Target, an HTH arsR-type domain-containing protein from Ligilactobacillus: MMTVGSGLSSRQSKILNDFENELDVLTALADDKRQHLITLLCEHSREGLTVSEITRMMPITQPAVSHHLKILRKAGLVTYDKRGLESIYRLTLREPFERLEKNIHAMSVWIN

Starting antibody Fv, numbered sequentially along its heavy and light chains: VH: QVQLQESGPGLVKPSETLSLTCTVSGFQVQFYNVHWVRQAPGKGLEWLGVIYPFGDTRYNTPFTSRLTISVDTSKNQFSLKLSSVTAADTAVYYCARERHMYFDHWGQGTLVTVSS VL: EIVLTQSPDFQSVTPKEKVTITCRASQSVNNELHWYQQKPDQSPKLLIKHASTLQSGIPSRFSGSGSGTDFTLTINSLEAEDAATYYCQQSSSSLDTFGQGTKLEIK

Computed backbone of the complex, before any changes:
Amino acid sequence: MMTVGSGLSSRQSKILNDFENELDVLTALADDKRQHLITLLCEHSREGLTVSEITRMMPITQPAVSHHLKILRKAGLVTYDKRGLESIYRLTLREPFERLEKNIHAMSVWIN
Amino acid sequence: QVQLQESGPGLVKPSETLSLTCTVSGFQVQFYNVHWVRQAPGKGLEWLGVIYPFGDTRYNTPFTSRLTISVDTSKNQFSLKLSSVTAADTAVYYCARERHMYFDHWGQGTLVTVSS
Amino acid sequence: EIVLTQSPDFQSVTPKEKVTITCRASQSVNNELHWYQQKPDQSPKLLIKHASTLQSGIPSRFSGSGSGTDFTLTINSLEAEDAATYYCQQSSSSLDTFGQGTKLEIK
């Protein structure tokens, strides 16, 4: 959280704070394996993918796949539905990306 | 319409390199596991190898020293090279797309004969 | 390497009969066992995926069952067009393997 200095309006302070709150999304996107995961889930968006299917498509271990999915889920970028003992992952990019787009736009307009 | 089609020379001399290309349409080759499978005349199917999204490969154990699978994303193609061929490498060669861990689409196959 | 052993190697069959083909895996493949049909001079065609799920467009006379190591493909009322060679394939390991094939011919 940013401490308000004498040169910031209330609007500027809120904009900077809202952008700082995007840290989970920005952190989740700042990894090439997670970007590959998003790309695979996009191509297979109709059916989704299980951890086993993702592991068969990437040169990393199944625990590493699960770790990356947890990071993406914490950031709101993926979700899953249960089918028996398996979890089927799908993208949920719309709300996080619309929020990020709005916050980036506000930074460019009101902070610059 | 997913389609795969093999191409390459039908005759290869012993000790040379067999080179085949699979041209695909209806999907982008870099986002699917794509495979080579062969079938010697009168024999069963033999899995050769796979290229994964983003470029990693896995080859069946007898072929690890002779087989190379590669992708050309700009042409939507993937390729097979098998070096040091013998008459035992005479077969119909198929390319196939994997979806959800099974092969849902196959090329028509191309016969390669290794003969001196 | 996971070895798949099919039985029988060959069967001569009469139309309208029920036909059963088995596939035994050398270790568990869970449900990652798939069945293909190959007619003479044609490429293989997917019939059954994940042991028991019928592929879209495949006639309902085809069915699959089993899990782990023992799997069965059944054709409940054989038609003349079903004369072909049938293969099982496992995708449980990173090295895919096929069964040796089962050839069905019409009497």

Nothing was measured, and all structures and binding effects described here came from computational prediction.

## Round 1

Heavy Asp56Leu/Glu98Phe replaced an aspartate resting against target Pro59 and a glutamate salt-bridged to target Arg56. The result was predicted to be a looser binder than the starting design, which remained the incumbent. No reliable binding geometry emerged. Losing the salt bridge was a plausible cause, though the mutations were not tested separately.

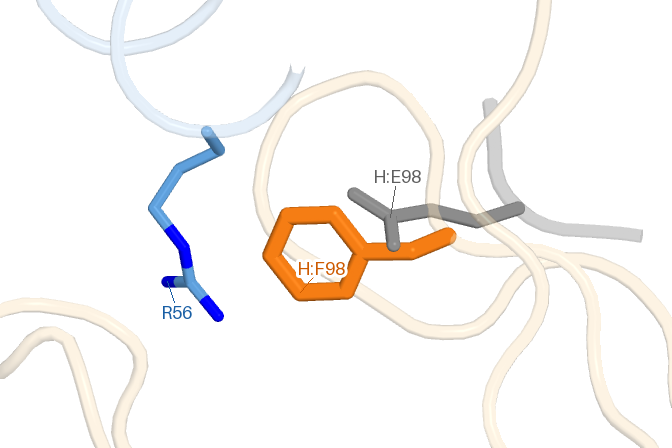
Heavy Glu98Phe beside target Arg56, with the old side chain in gray, the new one in orange and the target in blue. Dashes in these pictures mark polar contacts in a single prediction; the discussion ignores those that don't recur across predictions.

## Round 2

Heavy Arg99Gly/light Ser93Asn changed an arginine paired with target Glu47 and a serine whose backbone hydrogen-bonded to target Arg56. Following these mutations, predicted binding was reduced, and the antibody could not be placed with confidence. Glycine gave up the charge pair and may also have loosened the loop.

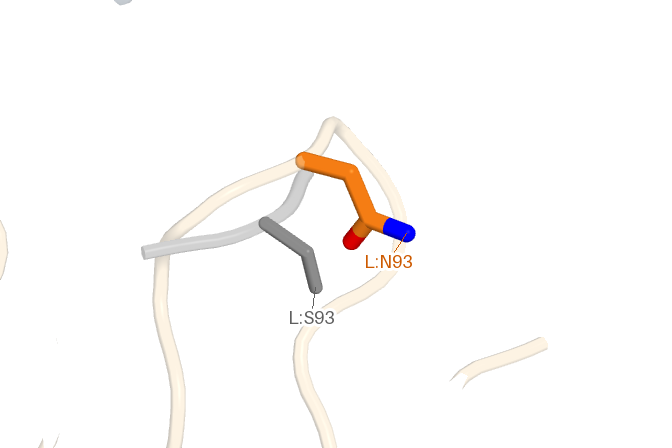
Light Ser93Asn, with no target residue near enough to draw.

## Round 3

Heavy Asp56Asn/His100Arg altered the contact with target Pro59 and a histidine that lay against target Glu47 and Glu53, hydrogen-bonding to the latter. The pair made modelled binding weaker and left the pose uncertain. Arginine may have been too long for the histidine's site despite the acidic surroundings, but its effect was not isolated.

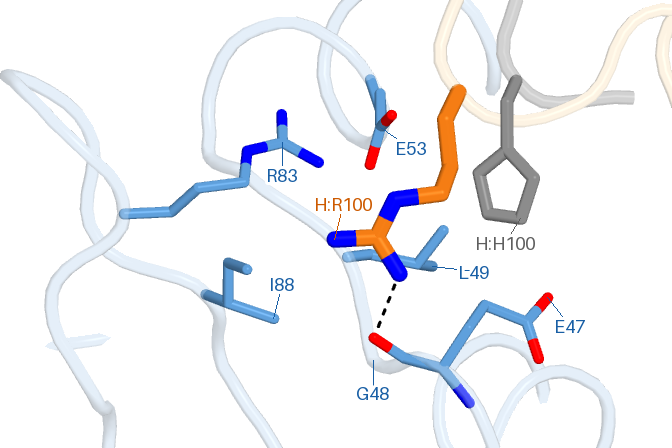
Heavy His100Arg among target Glu47, Gly48, Leu49 and Glu53.

## Round 4

Heavy Phe31Asn/Tyr32Phe changed two CDR-H1 rings, the first touching target Thr39 and Glu43, the second target Glu43 and His44. Predicted binding under these mutations was impaired, with no dependable pose. The loss of either the nonpolar ring at heavy 31 or the tyrosine hydroxyl could have been responsible.

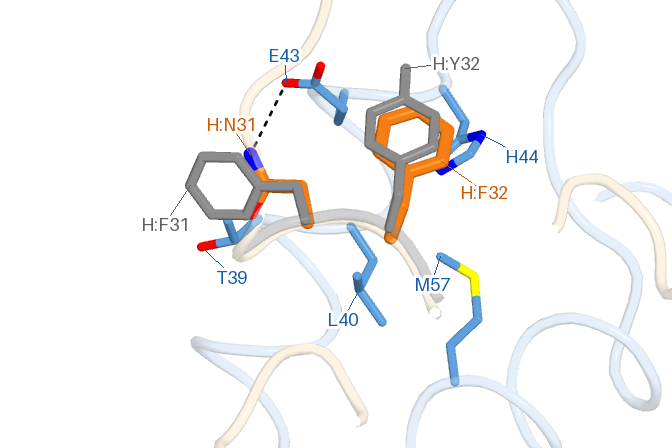
Heavy Phe31Asn/Tyr32Phe near target Thr39, Glu43 and His44.

## Round 5

Heavy Tyr52Leu/Phe54Gln replaced a tyrosine lying against target Arg56 and Met57 and a phenylalanine covering target His36 and Leu40. The computed effect was unfavorable for binding. The new contacts could not be resolved, but polar glutamine may have been a poor cover for the target leucine.

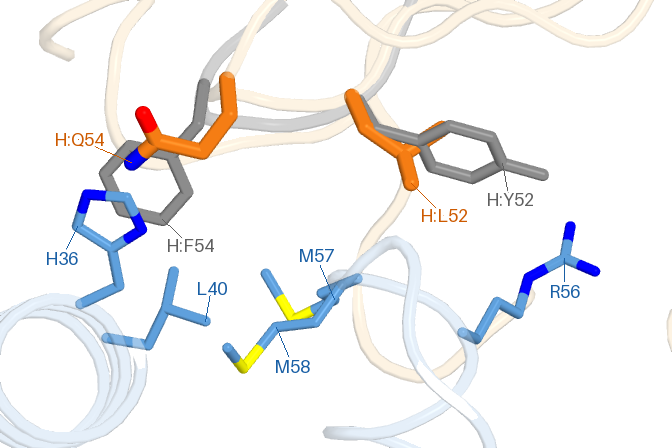
Heavy Tyr52Leu/Phe54Gln overlaid on the earlier design's pose, near target His36, Leu40, Arg56 and Met57.

## Round 6

Heavy Tyr52Ile changed only the tyrosine against target Arg56 and Met57. It seemed to leave predicted affinity far higher, and the variant became the incumbent.

Isoleucine settled against target Met57, Met58 and Pro59, and heavy Arg58 gained hydrogen bonds to the backbone of target Arg56 and Met58. Meanwhile, heavy Glu98 lost its packing against target Arg56, as did heavy His100 against target Glu53. The compact, branched side chain probably fitted this nonpolar patch better and let CDR-H2 reach the target backbone.

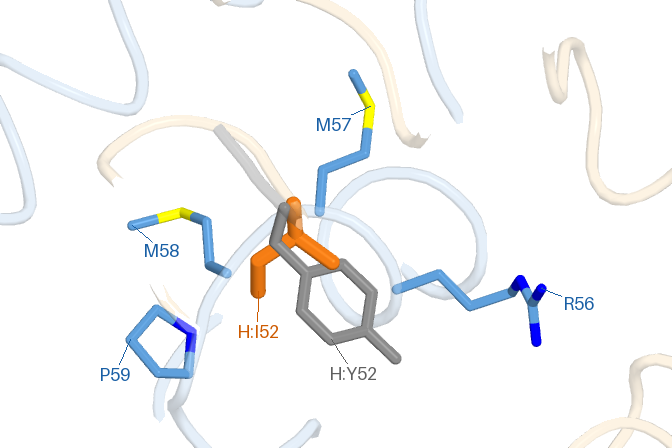
Heavy Tyr52Ile beside target Arg56, Met57, Met58 and Pro59.

## Round 7

Heavy Arg58Lys replaced the arginine bonded to the backbone of target Arg56 and Met58. The resulting antibody was a looser predicted binder than the incumbent. Lysine made no lasting contact, suggesting that positive charge alone could not replace the several hydrogen-bond donors of the guanidinium group.

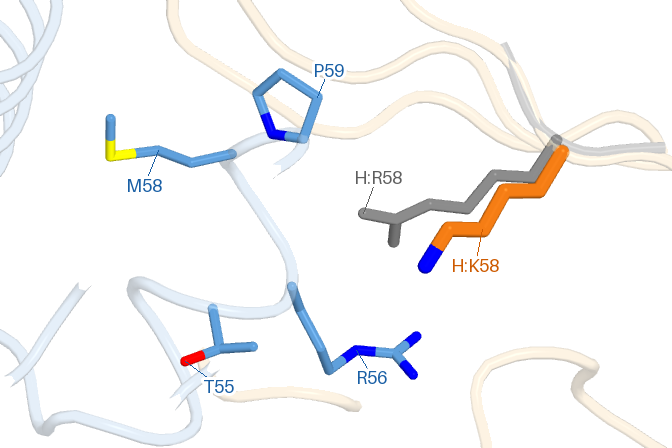
Heavy Arg58Lys near target Thr55, Arg56, Met58 and Pro59.

## Round 8

Heavy Tyr32Arg/Arg99Asn changed the ring against target Glu43 and His44 and the arginine bridging to target Glu47. Following these mutations, computed binding was reduced.

Heavy Arg32 retained only target His44, and heavy Asn99 scarcely reached target Glu47. Heavy Phe31 also lost a backbone hydrogen bond to target His44. These losses apparently outweighed the renewed packing of heavy His100 against target Glu53.

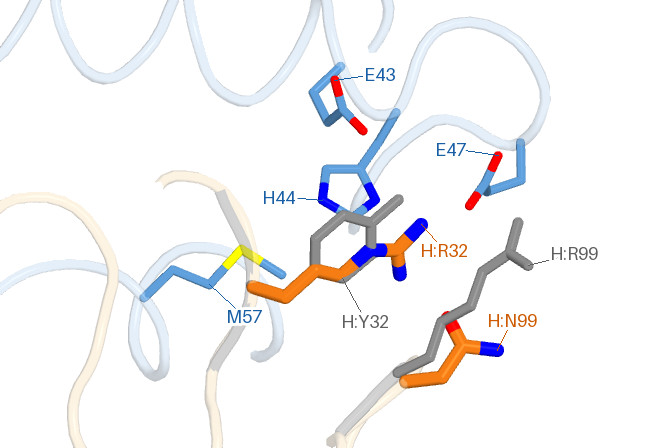
Heavy Tyr32Arg/Arg99Asn near target Glu43, His44 and Glu47.

## Round 9

Heavy Tyr32His/His35Tyr replaced the tyrosine against target Glu43 and His44 and a histidine that grazed target Arg56. The pair made predicted binding weaker.

Both new rings made only marginal contact. Heavy Asn33 lost its packing against target Met57, and light Ser91 its backbone hydrogen bond to target Arg56. The smaller ring at heavy 32 may have covered too little, or the larger one at heavy 35 may have displaced its neighbors.

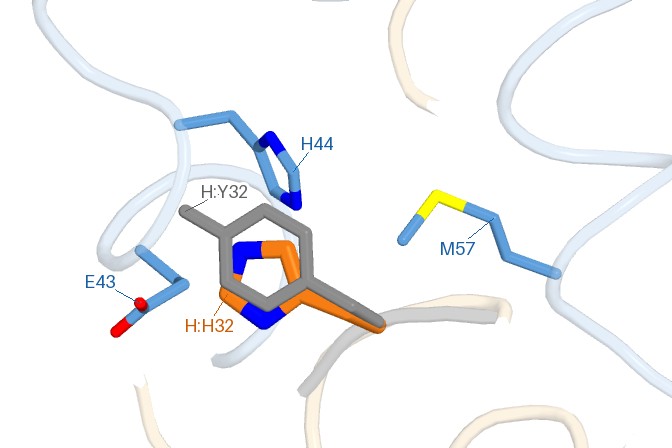
Heavy Tyr32His near target Glu43, His44 and Met57.

## Round 10

Heavy Phe31Leu/Asp56Ser changed a phenylalanine that touched target Thr39 and Glu43 and bonded through its backbone to target His44, along with the aspartate against target Pro59. Modelled binding under these mutations was improved, and both were carried forward.

Leucine and serine kept the same packing partners, although the backbone bond disappeared. Heavy His100 gained a hydrogen bond to target Glu47 and packing against target Glu53. Smaller side chains may have let the loops settle, and shedding a negative charge may have suited the glutamate-bearing site.

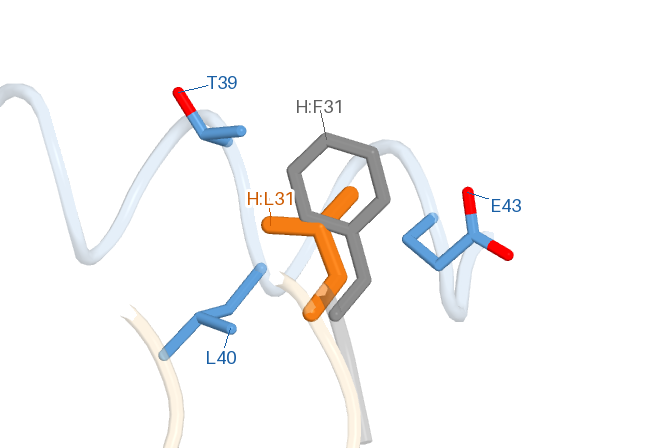
Heavy Phe31Leu beside target Thr39, Leu40 and Glu43.

## Round 11

Heavy Val29Ser/Arg58Tyr replaced a valine without persistent target contact and the arginine holding the backbone of target Arg56 and Met58. The predicted effect was strongly unfavorable for binding, and no trustworthy pose remained. As with lysine, losing the arginine's hydrogen bonds was a likely cause, though the serine could also have disturbed CDR-H1.

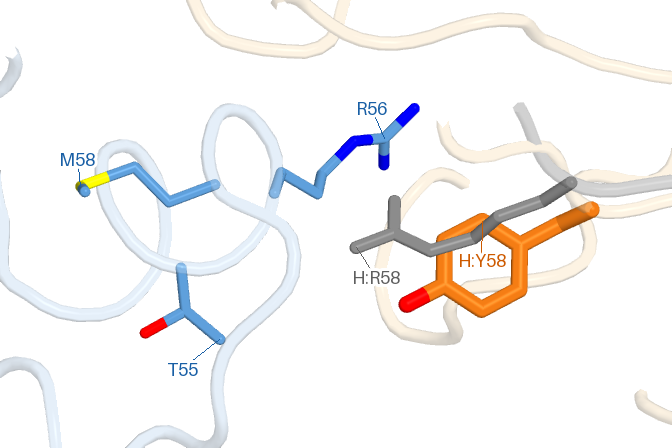
Heavy Arg58Tyr near target Thr55, Arg56 and Met58.

## Round 12

Heavy Asn33Ser/light Glu32His changed an asparagine that bonded to the backbone of target Arg56 and touched target Met57, and a glutamate close to target Glu86. The pair appeared to leave computed affinity higher, giving a new incumbent.

Heavy Ser33 only brushed target Arg56, and light His32 made faint contact with target Ser52 and Glu86, while light Ser91 gained packing against target Arg56. Relief of repulsion between the glutamates was a plausible reason, but neither mutation could be credited alone.

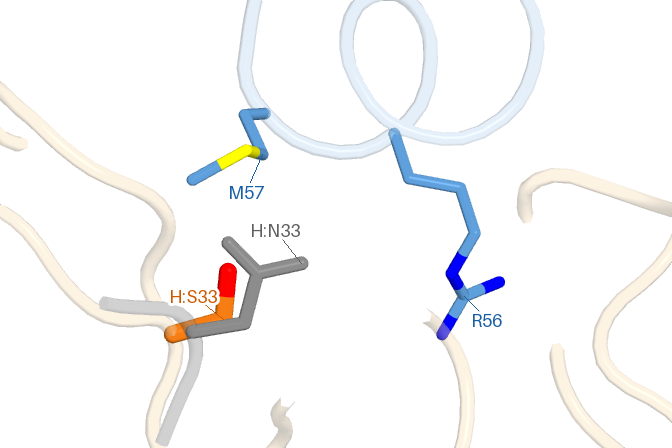
Heavy Asn33Ser beside target Arg56 and Met57.

## Round 13

Heavy Phe54Trp enlarged the ring lying on target His36, Thr39 and Leu40. The variant was predicted to bind about as tightly as the incumbent and was not kept. Tryptophan touched the same residues, suggesting that phenylalanine already covered this helical patch adequately.

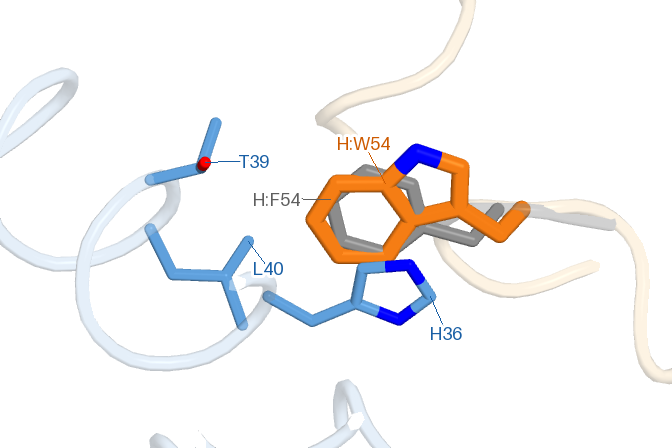
Heavy Phe54Trp against target His36, Thr39 and Leu40.

## Round 14

Heavy Gln30Ser shortened a side chain with no consistent target contact. Following the mutation, predicted binding was essentially unaltered, and the incumbent stayed. Serine did not engage the target either, which probably explained the indifference.

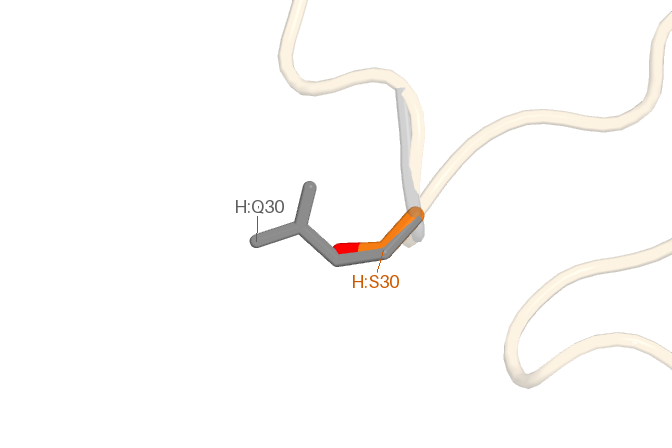
Heavy Gln30Ser, with no target residue within drawing range.

## Round 15

Heavy Arg99Tyr/light Ser94Arg replaced the salt-bridge partner of target Glu47 and a serine with no stable target contact. The pair made modelled binding much weaker, with no well-defined pose. Every replacement of heavy Arg99 had fared worse, pointing to the salt bridge, although each had come with a second mutation.

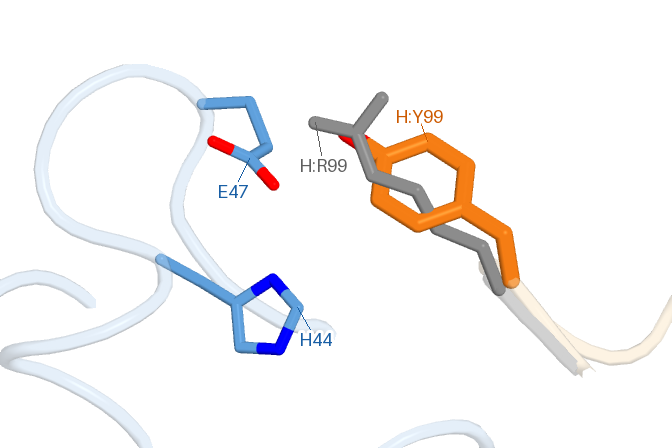
Heavy Arg99Tyr overlaid on the earlier design's pose, near target His44 and Glu47.

## Round 16

Heavy Ile52Tyr/light Asp96Trp restored tyrosine where isoleucine met target Met57, Met58 and Pro59, and replaced an aspartate salt-bridged to target Arg56. Predicted binding under these mutations was severely impaired, and the complex could not be modelled reliably. Undoing round 6 probably contributed, and bulky, uncharged tryptophan may have added to the cost.

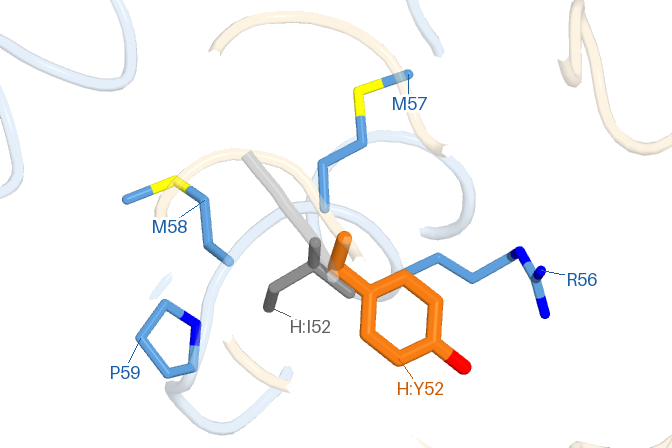
Heavy Ile52Tyr beside target Arg56, Met57, Met58 and Pro59.

## Final design

The best design carried heavy Phe31Leu/Asn33Ser/Tyr52Ile/Asp56Ser and light Glu32His. It was predicted to bind far better than the start, with a confidently modelled interface.

Final sequence: VH: QVQLQESGPGLVKPSETLSLTCTVSGFQVQLYSVHWVRQAPGKGLEWLGVIIPFGSTRYNTPFTSRLTISVDTSKNQFSLKLSSVTAADTAVYYCARERHMYFDHWGQGTLVTVSS VL: EIVLTQSPDFQSVTPKEKVTITCRASQSVNNHLHWYQQKPDQSPKLLIKHASTLQSGIPSRFSGSGSGTDFTLTINSLEAEDAATYYCQQSSSSLDTFGQGTKLEIK

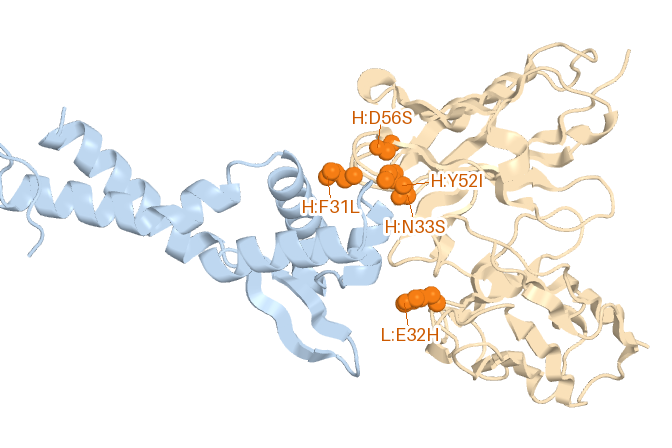
The final complex, with the target in pale blue, the binder in pale orange and the mutated side chains as orange spheres.

The predictions favored compact, nonpolar isoleucine at heavy 52 against target Met57, Met58 and Pro59, the only gain traced to a single mutation, with arginine at heavy 58 bonding to the adjacent backbone. Along the target helix from His36 to His44, they favored heavy Leu31, Tyr32 and Pro53, and an aromatic ring at heavy 54.

The favored polar arrangement placed heavy Arg99 and His100 opposite target Glu47, with heavy His100 and Met101 against target Glu53. Target Arg56 was held by acidic heavy Glu98 and light Asp96 and by the backbones of light Ser91 and Ser93. Small serines at heavy 33 and 56 and histidine at light 32 were favored only as parts of paired mutations.

The predictions argued against lysine at heavy 58 and tyrosine at heavy 52. Less directly, they argued against removing the salt bridges, replacing heavy Tyr32 or His100, or leaving an acidic side chain beside target Glu86.